# Fitting a minibinder to a streptococcal Rrf2 regulator

How can a small protein grip a surface that mixes charge with grease? The site on this Rrf2 family transcriptional regulator from Streptococcus places arginines and a lysine among hydroxyl groups and hydrophobic side chains. A binder must cover the nonpolar parts without stranding polar groups that would otherwise enjoy water.

Target sequence: MQISNRFSIGVHILVLVALQEEAEILTSEGLAASVGVNPVIVRKVMSQLRQAQLIQTRQGLAGIELGREPAAISLFDIYQATGGIGADKLFRYHDAPNPQCEVGRTIHGVLDHHLQEVQAAMEAPLKQQSLADILKTSQEKQKG

Starting binder: SKERELKKGIVDKFLRKNPDADFDEDFDLFKKEFLEEAKKEGKNFEMTAAFKDQLMFIFDEVKEKLNQ

The binder approaches with its third helix and a loop. All structures and effects here are computed predictions, untested in the laboratory. Each variant is built on and compared with the reference, the best design so far, which is initially the starting binder. Substitutions always refer to the binder.

## F57M/E64V

Problem: What happens when Phe57 and Glu64, both on the third helix, become methionine and valine?

Solution: The modelled interaction gets much weaker, and no reliable binding mode emerges. Phe57 had rested against the target's Met46, Arg50, Thr57 and Ile64, while Glu64 formed a salt bridge to target Arg50 and a hydrogen bond to target Gln51. A broad ring and a charge disappear together, so either loss could be responsible.

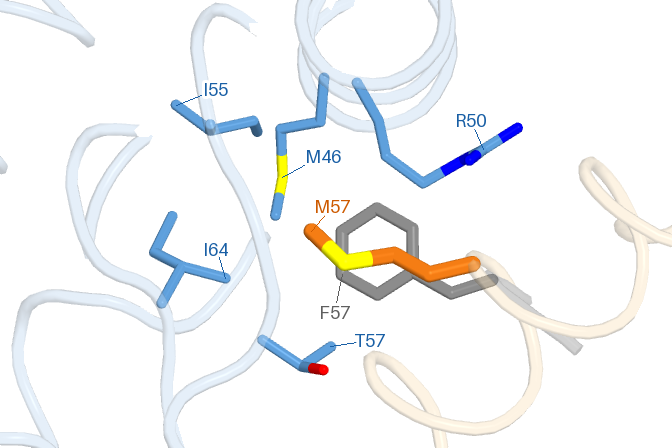
F57M near target Met46, Arg50, Ile55, Thr57 and Ile64, with the old side chain gray, the new one orange and target residues blue. The close-ups each come from a single predicted structure, whose polar contacts are dashed; the text counts only contacts that most of the models share.

## K52Q/M56R

Problem: Suppose Lys52 becomes glutamine and Met56 arginine, on the same helix?

Solution: This variant's modelled interaction is far weaker, its placement uncertain. Lys52 sat near the like charge of target Arg43, and Met56 lay against that arginine. The pair may remove one repulsion only to create a closer one.

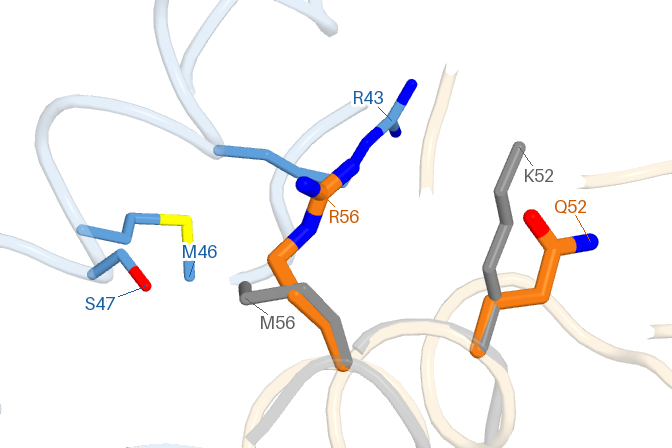
K52Q/M56R overlaid on the reference pose, with target Arg43, Met46 and Ser47.

## D24T/F57Y

Problem: How does threonine at loop position 24 combine with tyrosine at 57?

Solution: The modelled interaction weakens sharply, leaving no dependable arrangement. Asp24 touched target Val40 and paired with target Arg43, a salt bridge threonine cannot make. Tyrosine also brings a hydroxyl to a largely nonpolar patch, and the two effects cannot be separated.

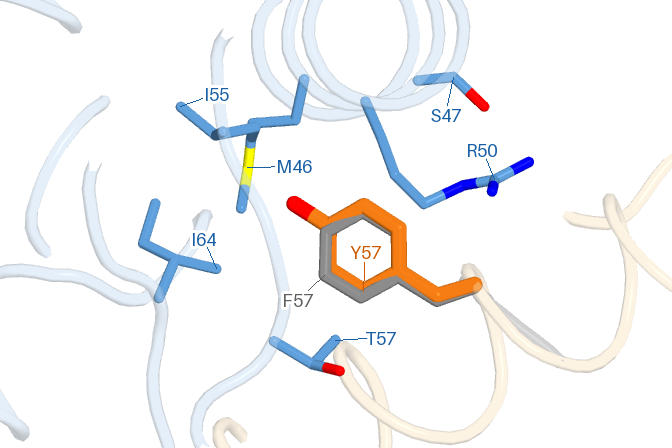
F57Y overlaid on the reference pose, with target Met46, Arg50, Thr57 and Ile64.

## Q54D/F57Y

Problem: What if tyrosine at 57 comes with aspartate at 54 instead?

Solution: Again the modelled interaction is weaker, though less drastically, and the docking is unreliable. Gln54 only grazed target Leu61 and Ala62. Suspicion falls on the tyrosine shared by both variants, but it is never tested alone.

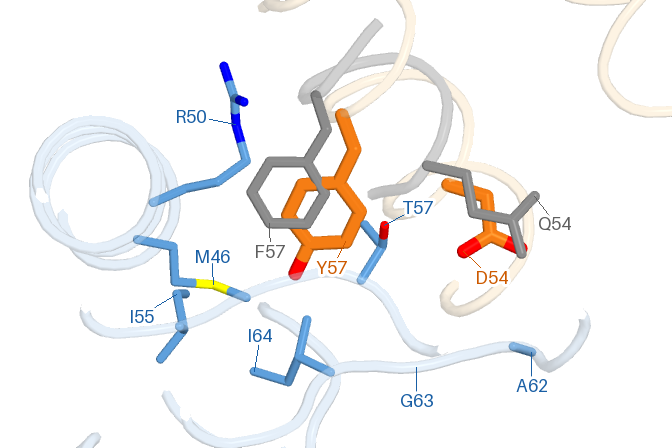
Q54D/F57Y beside target Met46, Arg50, Thr57, Ala62 and Ile64.

## A50N

Problem: What follows if Ala50, on the third helix, grows into asparagine?

Solution: A weaker modelled interaction results, without a settled position on the target. Ala50 lightly brushed target Thr27 and Ala62, and that gap may be too tight for an amide.

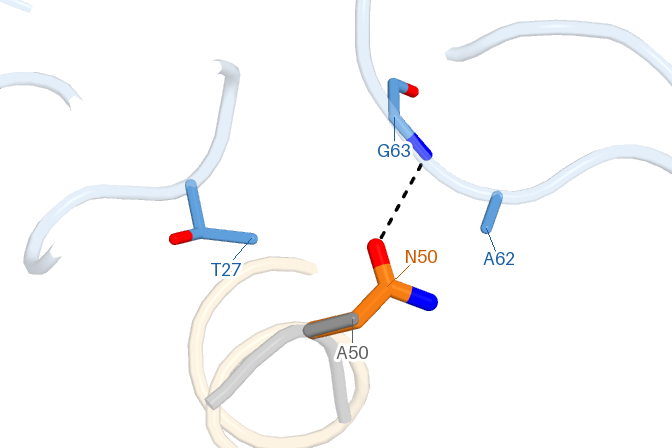
A50N with target Thr27, Ala62 and Gly63.

## D22N/M56D

Problem: What comes of removing an acid at loop position 22 and adding one at 56?

Solution: The modelled interaction becomes much weaker, and the complex is no longer well defined. Asparagine gives up Asp22's salt bridge to target Lys44. Aspartate at 56 might attract target Arg43, but it lacks methionine's nonpolar reach. Either substitution could do the damage.

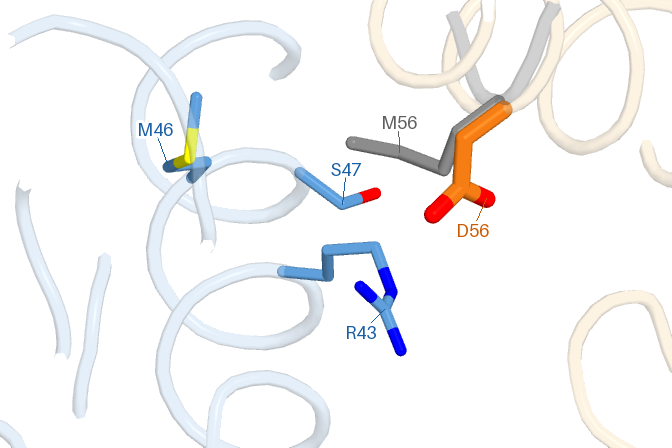
M56D with target Arg43, Met46 and Ser47.

## D53V

Problem: How does valine compare with Asp53 on the third helix?

Solution: It makes the modelled interaction weaker and the binding mode doubtful. Asp53 hydrogen-bonded to target Ser28, including its backbone. Valine cannot do this, and its short, branched shape may offer little in return.

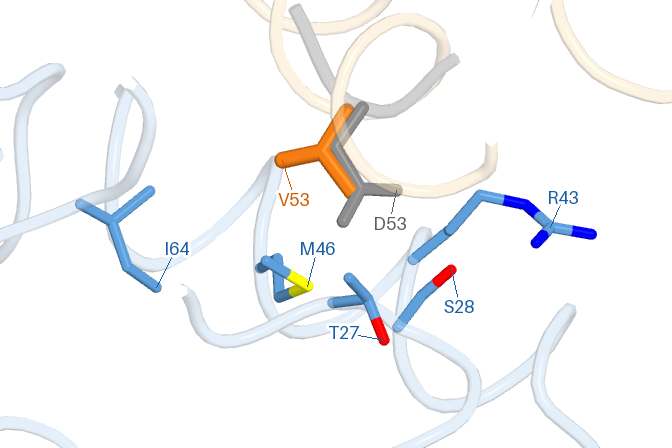
D53V with target Thr27, Ser28, Arg43 and Met46.

## F23D

Problem: What does aspartate do in place of the loop's Phe23?

Solution: The modelled interaction ends up far weaker, with no trustworthy placement. Phe23 lay against target Arg43. Aromatic rings suit arginine's flat, charged end and its carbon stem, and an opposite charge apparently cannot replace that fit.

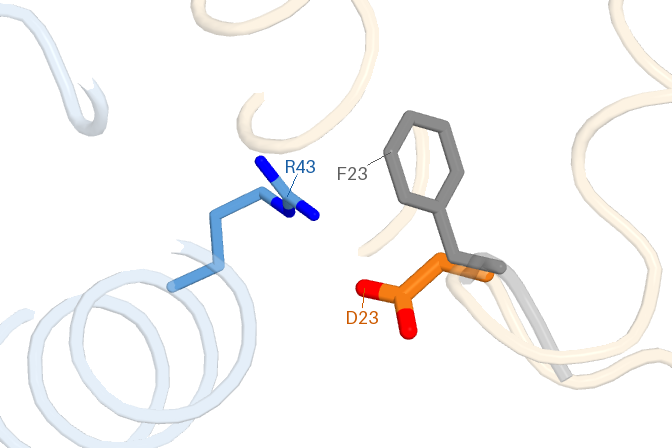
F23D next to target Arg43.

## E61M

Problem: What changes when Glu61, on the third helix, becomes methionine?

Solution: The modelled interaction is essentially unchanged, so the reference stays. Both side chains merely skim target Arg50, and a new contact between binder Phe57 and target Ile55 brings no clear benefit. The acid at 61 seems dispensable.

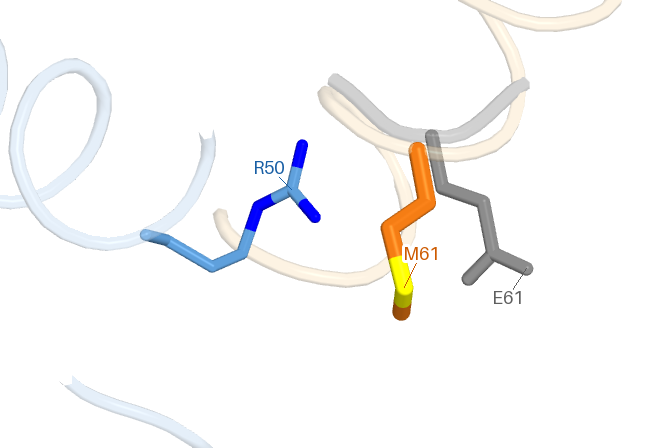
E61M next to target Arg50.

## K8V/A49D

Problem: What about valine at 8, on the first helix, with aspartate at 49, on the third?

Solution: The modelled interaction gets much stronger, and this variant becomes the reference. Neither lysine nor valine at 8 keeps steady contact with the target. Asp49 touches target Thr27 and Glu29, as alanine did, while bringing a like charge near that glutamate. These contacts do not explain the gain, and this variant alone cannot apportion it.

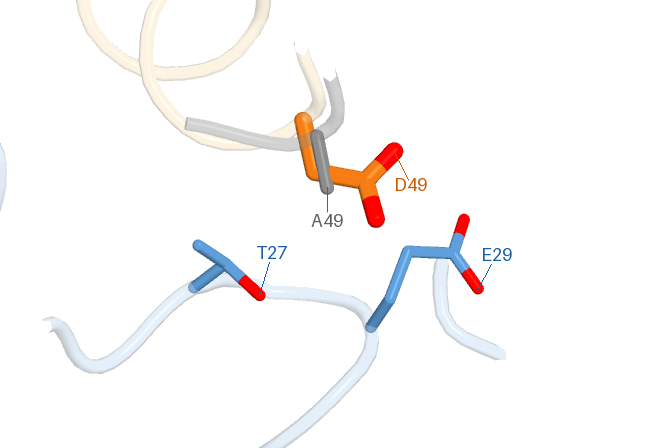
A49D with target Thr27 and Glu29.

## A50K

Problem: How does lysine fare in place of Ala50?

Solution: It weakens the modelled interaction greatly, and no convincing complex forms. In this reference, Ala50 just reaches target Ile25, Thr27 and Ala62. Together with the asparagine result, this suggests room for only a small side chain.

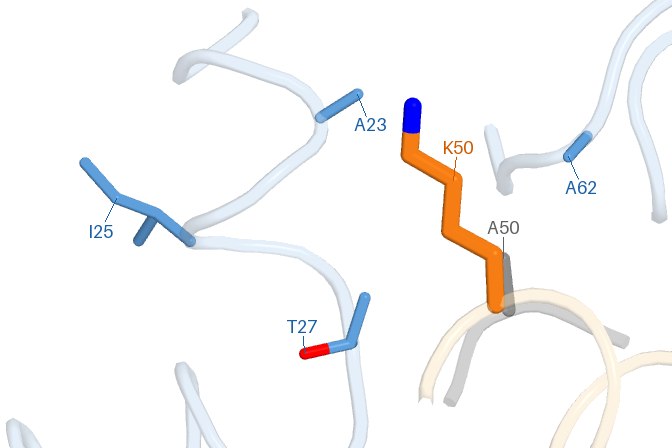
A50K with target Ile25, Thr27 and Ala62.

## M56Q

Problem: What if Met56 alone changes, to glutamine?

Solution: The modelled interaction is much weaker, with the binder's position unresolved. Glutamine is about as long as the methionine that leaned on target Arg43, but it is polar. A need for nonpolar surface here would also fit the arginine and aspartate variants.

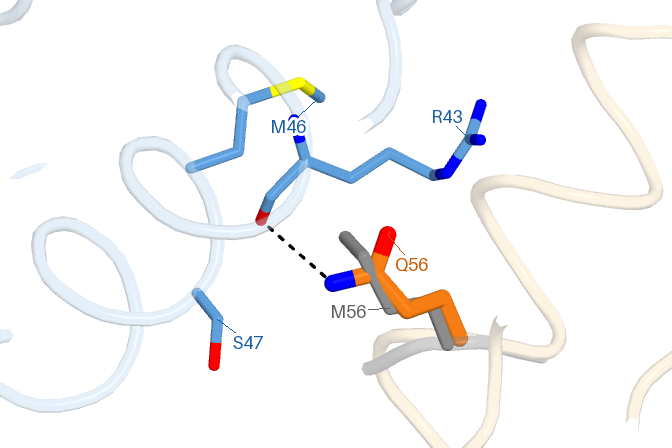
M56Q with target Arg43, Met46 and Ser47.

## E61I

Problem: What does isoleucine do at position 61?

Solution: The modelled interaction grows stronger, and Ile61 joins the reference. Like glutamate, it makes only glancing contact with target Arg50, so the contacts offer no clear reason. Methionine was neutral in an earlier background, which cautions against crediting hydrophobicity alone.

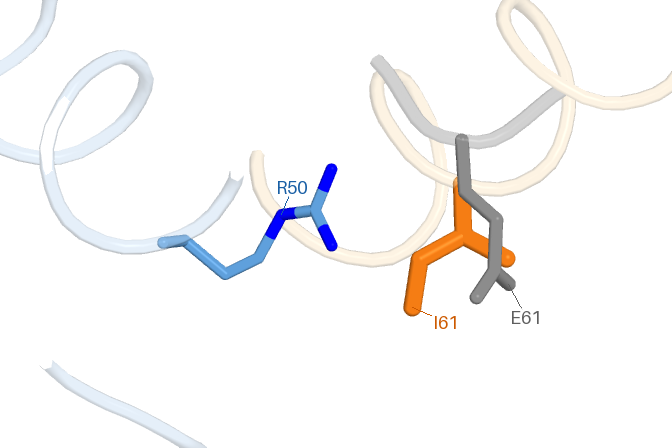
E61I next to target Arg50.

## D49A

Problem: What happens if Asp49 returns to alanine while Val8 stays?

Solution: A much weaker modelled interaction follows. Alanine still touches target Thr27 but loses target Glu29, and a new contact between binder Asp53 and target Thr27 does not compensate. This isolates Asp49 as important in this background, despite the neighbouring like charge. Whether Val8 helps remains unknown.

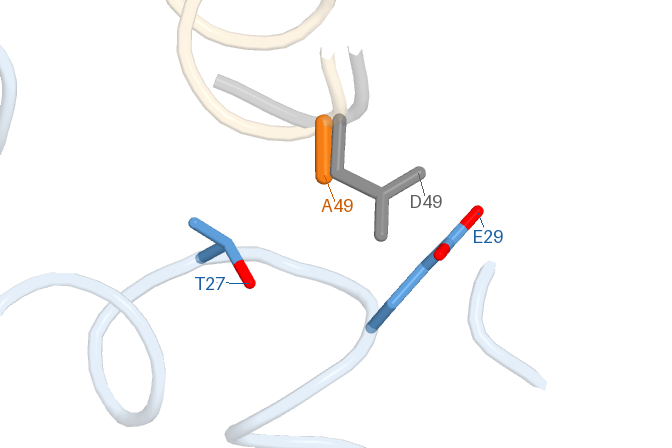
D49A with target Thr27 and Glu29.

## M56F

Problem: How does phenylalanine compare with Met56?

Solution: It strengthens the modelled interaction and is carried forward. The ring keeps the contact with target Arg43 and also reaches target Met46. Binder Asp53 now touches target Thr27, while binder Asp60 settles against target Ser47 and forms a salt bridge with target Arg50. A broader nonpolar face plausibly seats the whole helix more snugly.

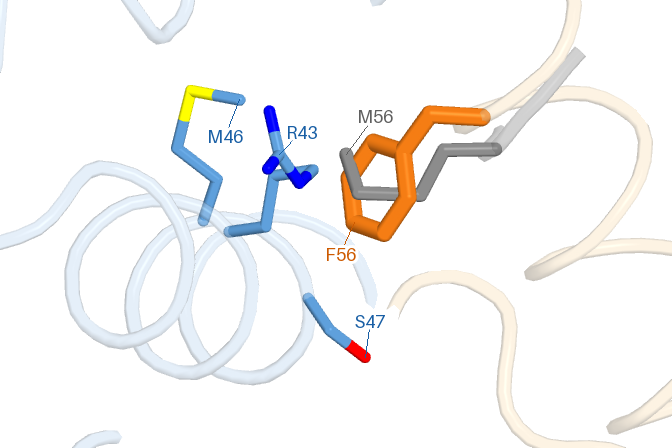
M56F with target Arg43, Met46 and Ser47.

## D53L

Problem: What if Asp53 becomes leucine?

Solution: The modelled interaction holds about level, and the reference keeps Asp53. Leucine gives up the hydrogen bonds to target Ser28, retains target Thr27 and reaches target Met46, which binder Phe56 stops touching. Packing may offset the lost bonds in a way valine's did not, although the backgrounds differ.

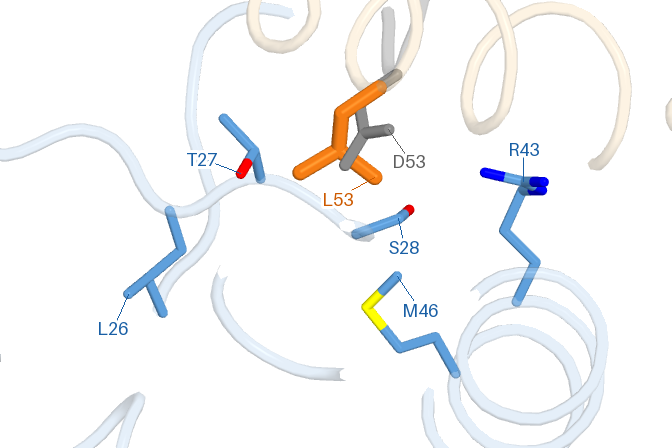
D53L with target Thr27, Ser28, Arg43 and Met46.

## What this target asks of a binder

The best design carries K8V/A49D/M56F/E61I. Its modelled interaction is far stronger than the starting binder's, and its interface is confidently predicted.

Final binder: SKERELKVGIVDKFLRKNPDADFDEDFDLFKKEFLEEAKKEGKNFEMTDAFKDQLFFIFDIVKEKLNQ

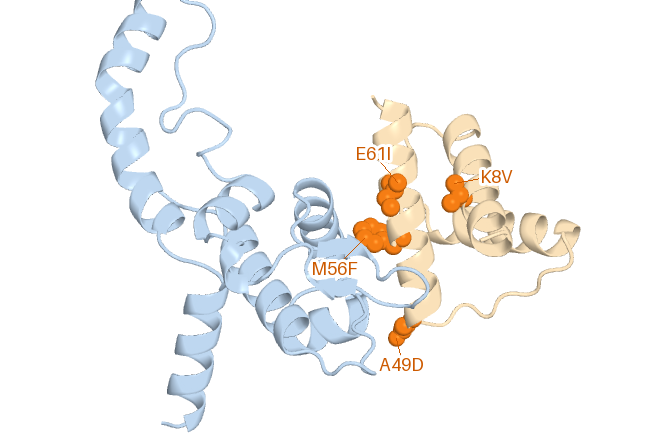
The final complex, with the target pale blue, the binder pale orange and side chains that differ from the start as orange spheres.

The predictions favor an aromatic centre. Binder Phe23 and Phe56 lie against target Arg43, and binder Phe57 covers the patch formed by target Met46, Arg50, Thr57 and Ile64. Ile61 is favored at the edge, where it rests on target Arg50 in the final model.

Acids surround that centre: binder Asp22 pairs with target Lys44, Asp24 with target Arg43, and Asp60 and Glu64 with target Arg50, though none is tested alone. Aspartate is preferred to alanine at 49. Position 53 accepts either hydrogen bonding from aspartate or packing from leucine.

The predictions argue against enlarging Ala50, placing valine at 53, exchanging Phe23 for an acid, or making position 56 polar. Replacing Phe57 also looks risky, although that evidence comes only from paired substitutions.